The target was a bacterial BrnT family toxin: MHLEYDPAKRAANLRKHGIDLEDARPVLFDPCAVVRENQDAEREQRFIAVGLDALGRVLTVIYTYRPPDVIRLISARPATSSEKQAYEA

The starting binder was an antibody Fv: VH: EVQLVQSGAEVKKPGSSVKVSCKASGGSFFLYGVSWVRQAPGQGLEWMGGIIQALDTTNYAQKFQGRVTITADESTSTAYMELSSLRSEDTAVYYCARMDLNMPNGVVSWGQGTLVTVSS VL: NFMLTQPHSVSESPGKTVTISCTRSSGSSGRLIVYWYQQRPGSAPTTVIYRNTNRPSGVPDRFSGSIDSSSNSASLTISGLKTEDEADYYCQSYDRSTKTYVFGGGTKLTVL

Folding the sequences together gives this model.
Amino acid sequence: MHLEYDPAKRAANLRKHGIDLEDARPVLFDPCAVVRENQDAEREQRFIAVGLDALGRVLTVIYTYRPPDVIRLISARPATSSEKQAYEA
Amino acid sequence: EVQLVQSGAEVKKPGSSVKVSCKASGGSFFLYGVSWVRQAPGQGLEWMGGIIQALDTTNYAQKFQGRVTITADESTSTAYMELSSLRSEDTAVYYCARMDLNMPNGVVSWGQGTLVTVSS
Amino acid sequence: NFMLTQPHSVSESPGKTVTISCTRSSGSSGRLIVYWYQQRPGSAPTTVIYRNTNRPSGVPDRFSGSIDSSSNSASLTISGLKTEDEADYYCQSYDRSTKTYVFGGGTKLTVL
């Protein structure tokens, strides 16, 4: 499987943000997503994507990419007002 | 780097169907968008539809809705496009393209194209 | 779906700069995200710009992309034109309302 997450982080994310990491997957494939590299690039590059999930929520998703075909979801939360504005601009 | 290798050219009669394959060599389609794009002789590029295998979703251009079926097989890293009820205006080169969507490198990789000729 | 309008053809001399426009039809909503493809005769397209402004590895920095939200348009700019830049150029964008992609009609670039 090429799309993964830590089960403990999945449970923690649900408790903290009310978002199941499994349900955040569509954001990674939103052609309109705003994507940027996290500035901490010491070991694994981390990325931030702001985009829509299947329910029409705008989420902010943090993930890592291990070429050529592995994505690890780290966290997902509702987007802030400014992040939503950037997504809609 | 992925290479997309498509099946060979086909000659078809009106009313029949064609199924074109696109195999990813040195990679996969699972975390990517795969598009099918055609180009009639002397014409521009026309998007037909696409699949995102990780989400199990397909979307088709309205023009092709009901005539096109796009599928993918993860185990063989192969995508397929089937176009039914062929007409002479369906004569075109058919391309597959793998889109890196929100991956860090936004490369779109293209297959070499498959000529489908529809003649009576 | 919306339409993407490109000029049918553009031409310019070697060493000069050309700009190819791509205008999304009115009434469209959502952020304009554009890919640019180069297609030489007899060849498959290749990506020269992705997501408005980014160059894939191997694409010369004389290729640049831009967006003008106020005019609902994108531009591909090629500076220092070379004869090998002679090709057809297509823009592509995503229609969020239908979850489909749209290509522009293409622009033939001639380098005189």

Numbering is sequential along each chain; binder residues carry VH or VL, and unlabelled residues are the target's. At the starting site, VH covered the helical Phe29, a strand surface including Phe47, Tyr63, Tyr65 and Ile71, and the N-terminal His2. VL met the Pro31–Ala33 loop and the C-terminal end around Tyr87. All structures and effects on binding described here came from computation, not experiment.

## Variant 1: VL 33 and 98

VL Ile33Leu with VL Thr98Val left predicted binding about unchanged. VL Ile33 had only grazed Pro31 and Cys32, and leucine still brushed Pro31, while neither residue at VL 98 made steady contact. The starting design remained the reference, the best so far and the basis for further swaps.

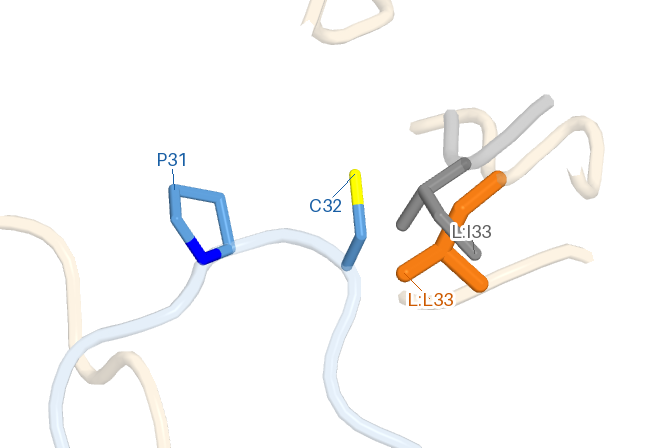
VL Ile33Leu beside Pro31 and Cys32, with the old side chain gray, the new one orange and target residues blue. Throughout, dashed lines are the polar contacts of just the one model drawn; the text follows the consensus of the predictions, so the two can differ.

## Variant 2: VH 102, VL 31 and 94

Together, VH Asn102Ile, VL Arg31Tyr and VL Tyr94Leu were predicted to diminish binding greatly. The asparagine had hydrogen-bonded to the backbone of Leu28 and Asp30, the arginine to that of Cys32, Ala33 and Tyr87, and VL Tyr94 had rested against Pro31 and Cys32. The variant could not be placed confidently, leaving its contacts unknown.

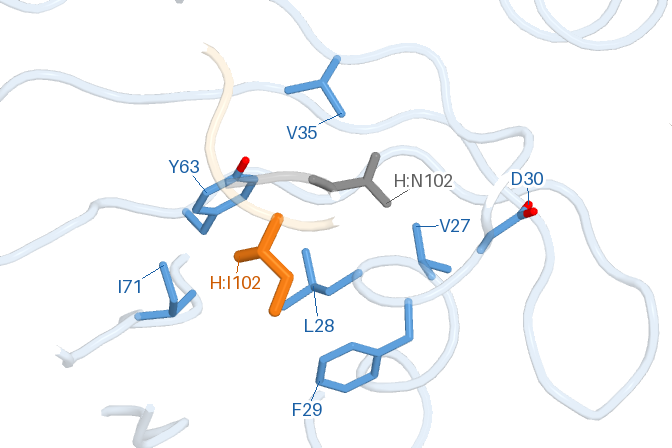
VH Asn102Ile near Leu28, Asp30, Val35 and Tyr63.

## Variant 3: VH 104 and VL 96

Predicted binding diminished sharply with VH Pro104Val and VL Arg96Tyr. The proline had lain against Phe47 and Tyr65; the arginine had bonded to Tyr87 and formed a salt bridge with Glu88. Tyrosine cannot supply that charge, but without a reliable pose the cause remained uncertain.

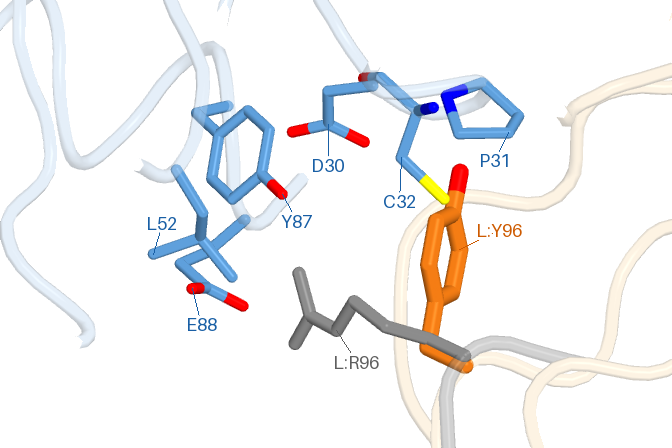
VL Arg96Tyr, overlaid on the reference pose, near Cys32, Tyr87 and Glu88.

## Variant 4: VH 28 and VL 96

Pairing VH Ser28Arg with VL Arg96Glu was predicted to diminish binding. VH Arg28 gained a salt bridge to Asp69, but VL Glu96 lost the links to Tyr87 and Glu88 and sat near the likewise negative Asp30. Those costs probably outweighed the gain.

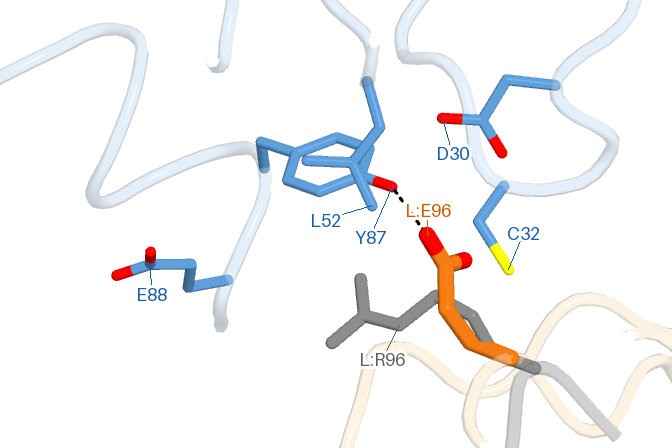
VL Arg96Glu among Asp30, Leu52, Tyr87 and Glu88.

## Variant 5: VH 55 and VL 31

VH Leu55Met plus VL Arg31Asp greatly diminished predicted binding. Methionine kept Pro26 and Phe29 but lost Arg25. The short aspartate made none of arginine's backbone hydrogen bonds, plausibly the larger loss, although the swaps were not separated.

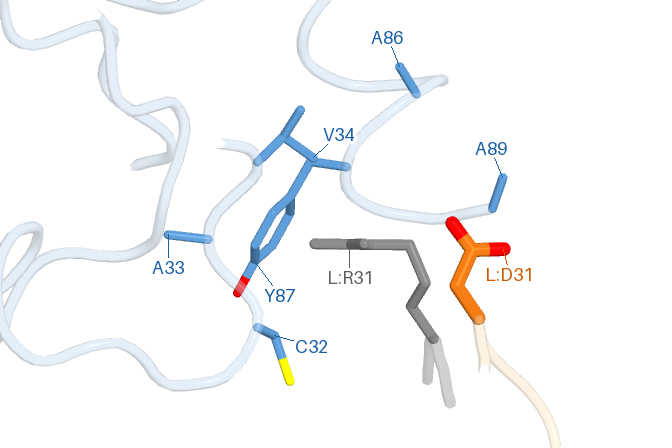
VL Arg31Asp beside Cys32, Ala33, Tyr87 and Ala89.

## Variant 6: VL 94 and 101

The swaps VL Tyr94Ser and VL Tyr101Leu were predicted to diminish binding severely. Both rings had leaned on Pro31, and aromatic faces suit proline well. Removing them may have unseated this loop, though no dependable pose emerged to show it.

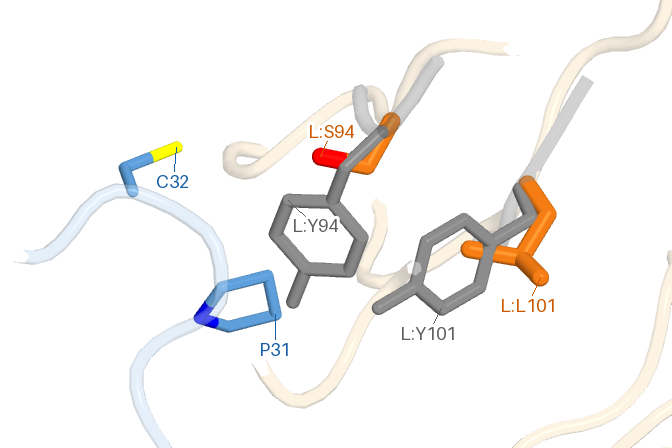
VL Tyr94Ser and VL Tyr101Leu, overlaid on the reference pose, by Pro31 and Cys32.

## Variant 7: VH 101 and VL 31

With VH Leu101Tyr and VL Arg31Glu, predicted binding diminished. The tyrosine kept Phe29 and added Pro31, whereas glutamate retained only the packing against Ala89. A carboxylate cannot donate hydrogen bonds to backbone carbonyls, which may explain the decline.

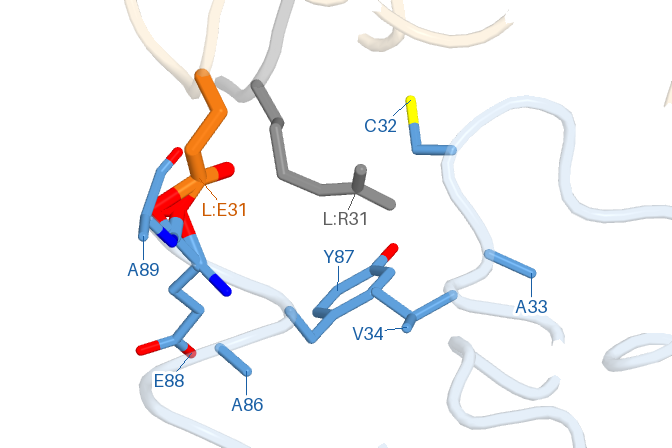
VL Arg31Glu near Cys32, Ala33, Tyr87 and Ala89.

## Variant 8: VH 28

VH Ser28Gly made no appreciable difference to predicted binding. Serine had skimmed His2 and Asp69, and glycine skimmed Pro68 and Asp69. New hydrogen bonds elsewhere, including VH Tyr32 to Tyr65, brought no evident benefit.

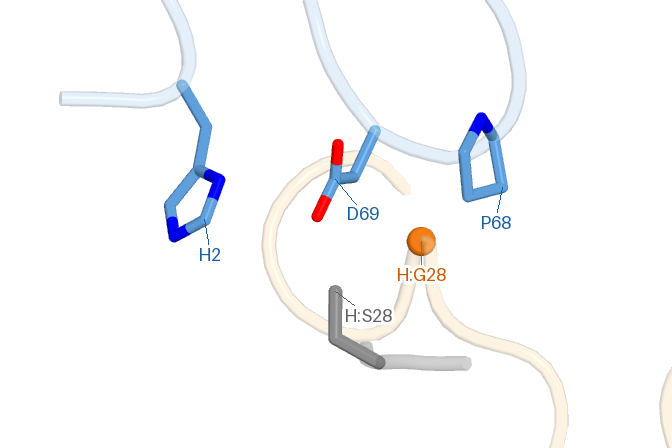
VH Ser28Gly beside His2, Pro68 and Asp69.

## Variant 9: VH 30

Predicted binding held steady with VH Phe30Thr. Threonine lay against His2 as phenylalanine had, suggesting that this contact needed no ring. The starting design was still the reference.

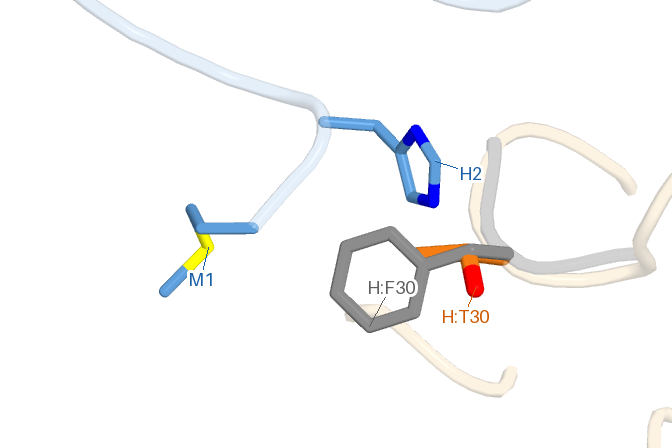
VH Phe30Thr next to Met1 and His2.

## Variant 10: VH 31

VH Leu31Ile was predicted to boost binding, and this variant became the reference. Isoleucine kept His2, Asp69 and Ile71 while giving up Leu3 and Val70. Its branching may have fitted better in this setting, but the contacts alone did not explain the gain.

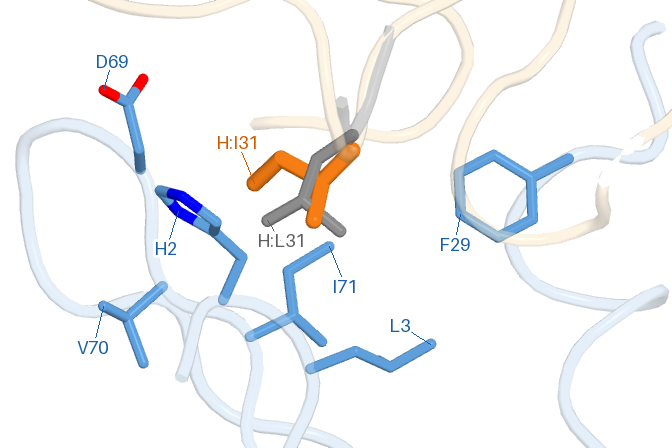
VH Leu31Ile among His2, Leu3, Asp69, Val70 and Ile71.

## Variant 11: VL 96 and 101

Combining VL Arg96Ile and VL Tyr101Met diminished predicted binding. Isoleucine touched Pro31 instead of Leu52 and Tyr87, forfeiting the hydrogen bond to the latter, and methionine lost the tyrosine's hold on Pro31. Either loss could have mattered.

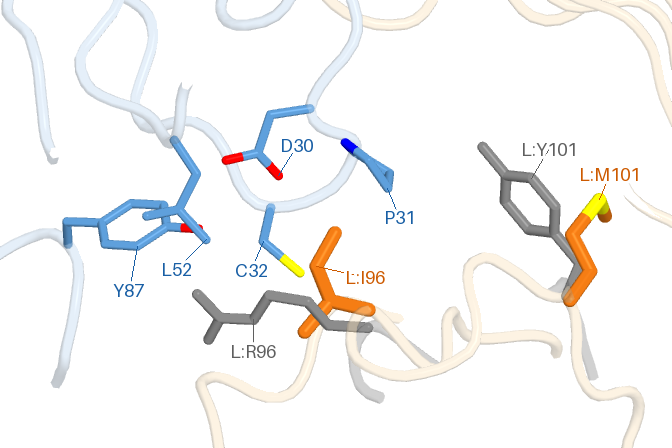
VL Arg96Ile and VL Tyr101Met around Pro31, Leu52 and Tyr87.

## Variant 12: VH 31 and VL 31

VH Ile31Trp with VL Arg31Tyr was predicted to diminish binding greatly. Tryptophan left Asp69 and Ile71 for Met1, Leu3 and Phe29, while tyrosine lost arginine's backbone bonds. The whole pose shifted, perhaps to accommodate the bulky rings, and neighbouring VH contacts disappeared.

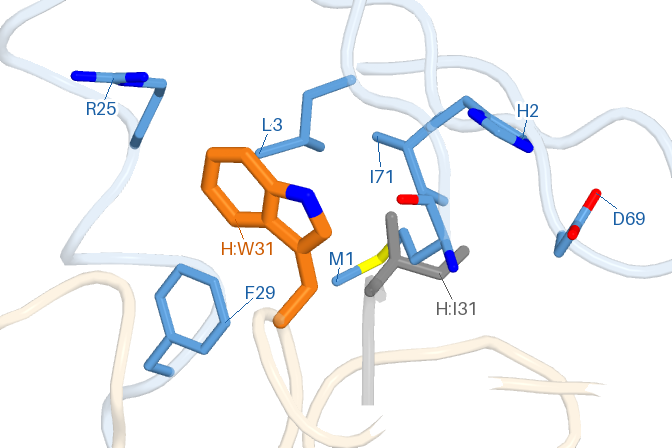
VH Ile31Trp near Met1, Leu3, Phe29 and Ile71.

## Variant 13: VH 102 and 103

VH Asn102Phe and VH Met103Thr together boosted predicted binding, and both were carried forward. Phenylalanine gave up the bonds to Leu28 and Asp30, kept the main-chain bond to Tyr63, and settled against Tyr65 and Ile71. Threonine met Phe47 and Tyr65, whereas methionine had touched Ile71. Better coverage of this largely nonpolar surface probably repaid the lost bonds.

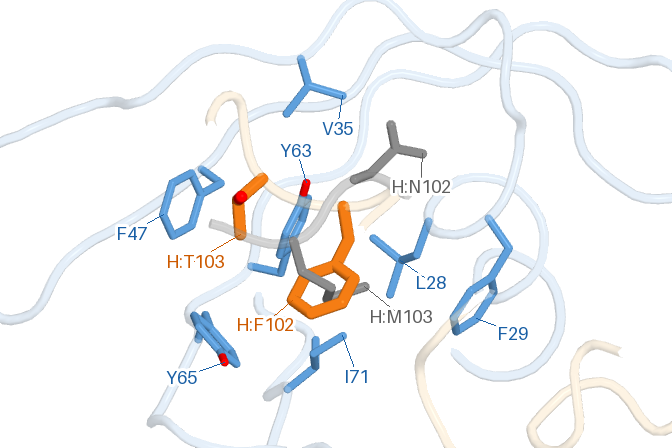
VH Asn102Phe and VH Met103Thr by Phe47, Tyr63, Tyr65 and Ile71.

## Variant 14: VH 104 and VL 94

Against the new reference, VH Pro104His with VL Tyr94Phe was predicted to diminish binding. Proline had spanned Val35, Arg36, Glu37 and Phe47; histidine reached only Val35. Since VL Phe94 preserved the Pro31 contact, the proline swap seemed the likelier cause.

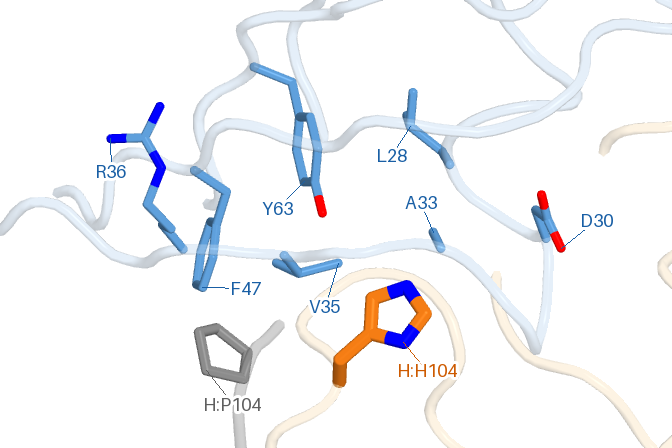
VH Pro104His beside Val35, Arg36 and Phe47.

## Variant 15: VL 31

VL Arg31Lys was about neutral for predicted binding and was not kept. Lysine lost the packing against Ala89 but still bonded to the backbone of Cys32 and Tyr87, suggesting that a long, positive hydrogen-bond donor was what counted.

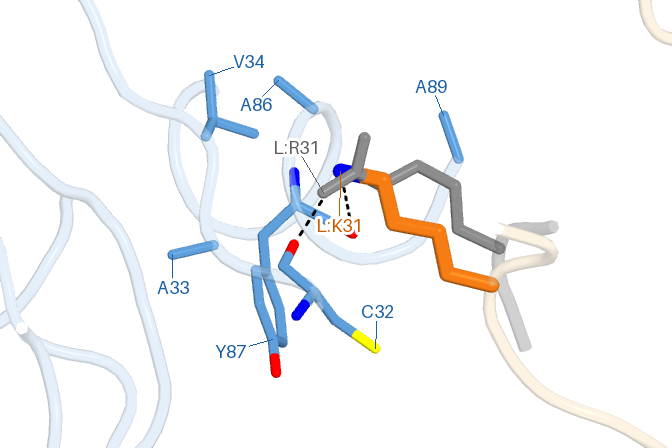
VL Arg31Lys near Cys32, Tyr87 and Ala89.

## Variant 16: VH 31 and 102

Predicted binding diminished when VH Ile31Leu accompanied VH Phe102Gly. Glycine made main-chain bonds to Tyr63 and Leu28 but had no side chain to cover Tyr65 and Ile71. Leucine traded Phe29 and Ile71 for Leu3 and Val70, so both positions released Ile71, a plausible source of the loss.

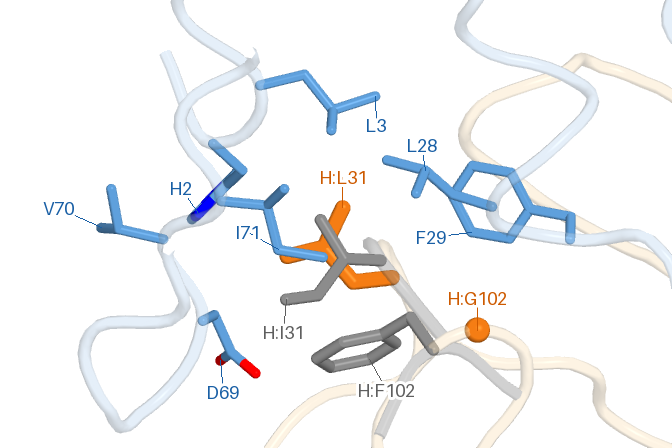
VH Ile31Leu and VH Phe102Gly around Leu28, Phe29 and Ile71.

## Variant 17: VH 30, 31 and 33

VH Phe30Thr, VH Ile31Leu and VH Gly33Leu were jointly predicted to boost binding, giving a new reference. Threonine kept His2, and VH Leu31 traded His2 and Phe29 for Tyr65 and Val70 while holding Asp69 and Ile71. VH Leu33, like glycine, made no steady contact, and VH Tyr32 lost its bonds to Tyr65 and Pro68. The loop may have resettled, but no single swap could be credited.

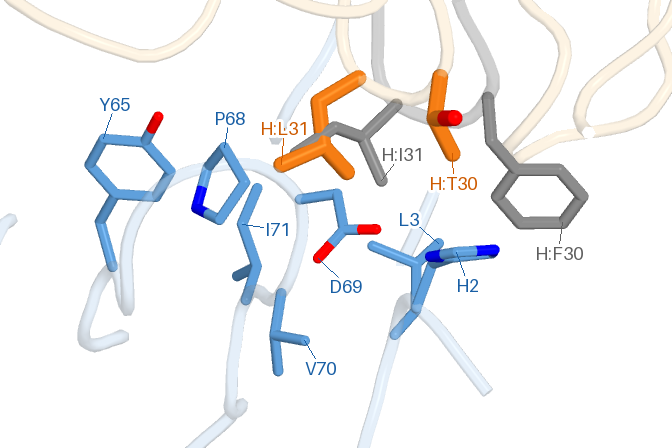
VH Ile31Leu and VH Phe30Thr by His2, Tyr65, Asp69, Val70 and Ile71.

## What the target asked of a binder

Variant 17 was the best overall, with predicted binding far above the start: VH: EVQLVQSGAEVKKPGSSVKVSCKASGGSFTLYLVSWVRQAPGQGLEWMGGIIQALDTTNYAQKFQGRVTITADESTSTAYMELSSLRSEDTAVYYCARMDLFTPNGVVSWGQGTLVTVSS VL: NFMLTQPHSVSESPGKTVTISCTRSSGSSGRLIVYWYQQRPGSAPTTVIYRNTNRPSGVPDRFSGSIDSSSNSASLTISGLKTEDEADYYCQSYDRSTKTYVFGGGTKLTVL

Its net changes were VH Phe30Thr, VH Gly33Leu, VH Asn102Phe and VH Met103Thr.

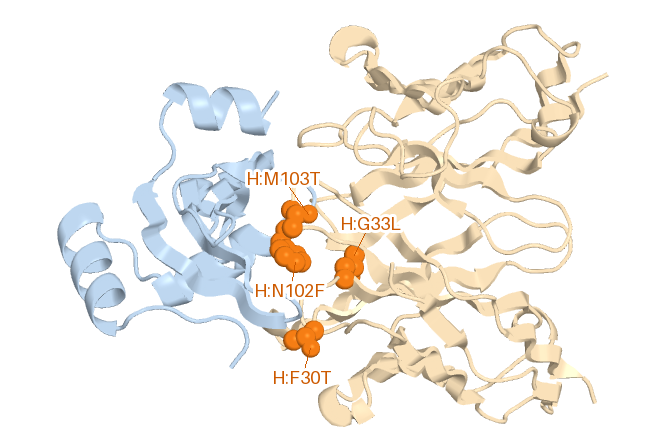
The final complex, with the target pale blue, the binder pale orange and side chains differing from the start as orange spheres.

On the VH side, the predictions favored close packing across the target's strands: VH Phe102 on Tyr65 and Ile71, paired with compact VH Thr103 on Phe47, and VH Pro104 against Val35 through Glu37. VH 31 suited a branched aliphatic residue, with isoleucine or leucine apparently preferred according to its neighbours. Aliphatic VH Ile52, VH Leu55 and VH Leu101 covered Phe29.

On the VL side, they favored arginine or lysine at VL 31 for the backbone around Cys32, VL Arg96 for Tyr87, and aromatic rings at VL 94 and VL 101 over Pro31.

The choices to avoid, all inferred from combined swaps, were acids or tyrosine at VL 31, loss of the VL 96 arginine or the rings over Pro31, tryptophan at VH 31, glycine or isoleucine at VH 102, and replacement of VH Pro104.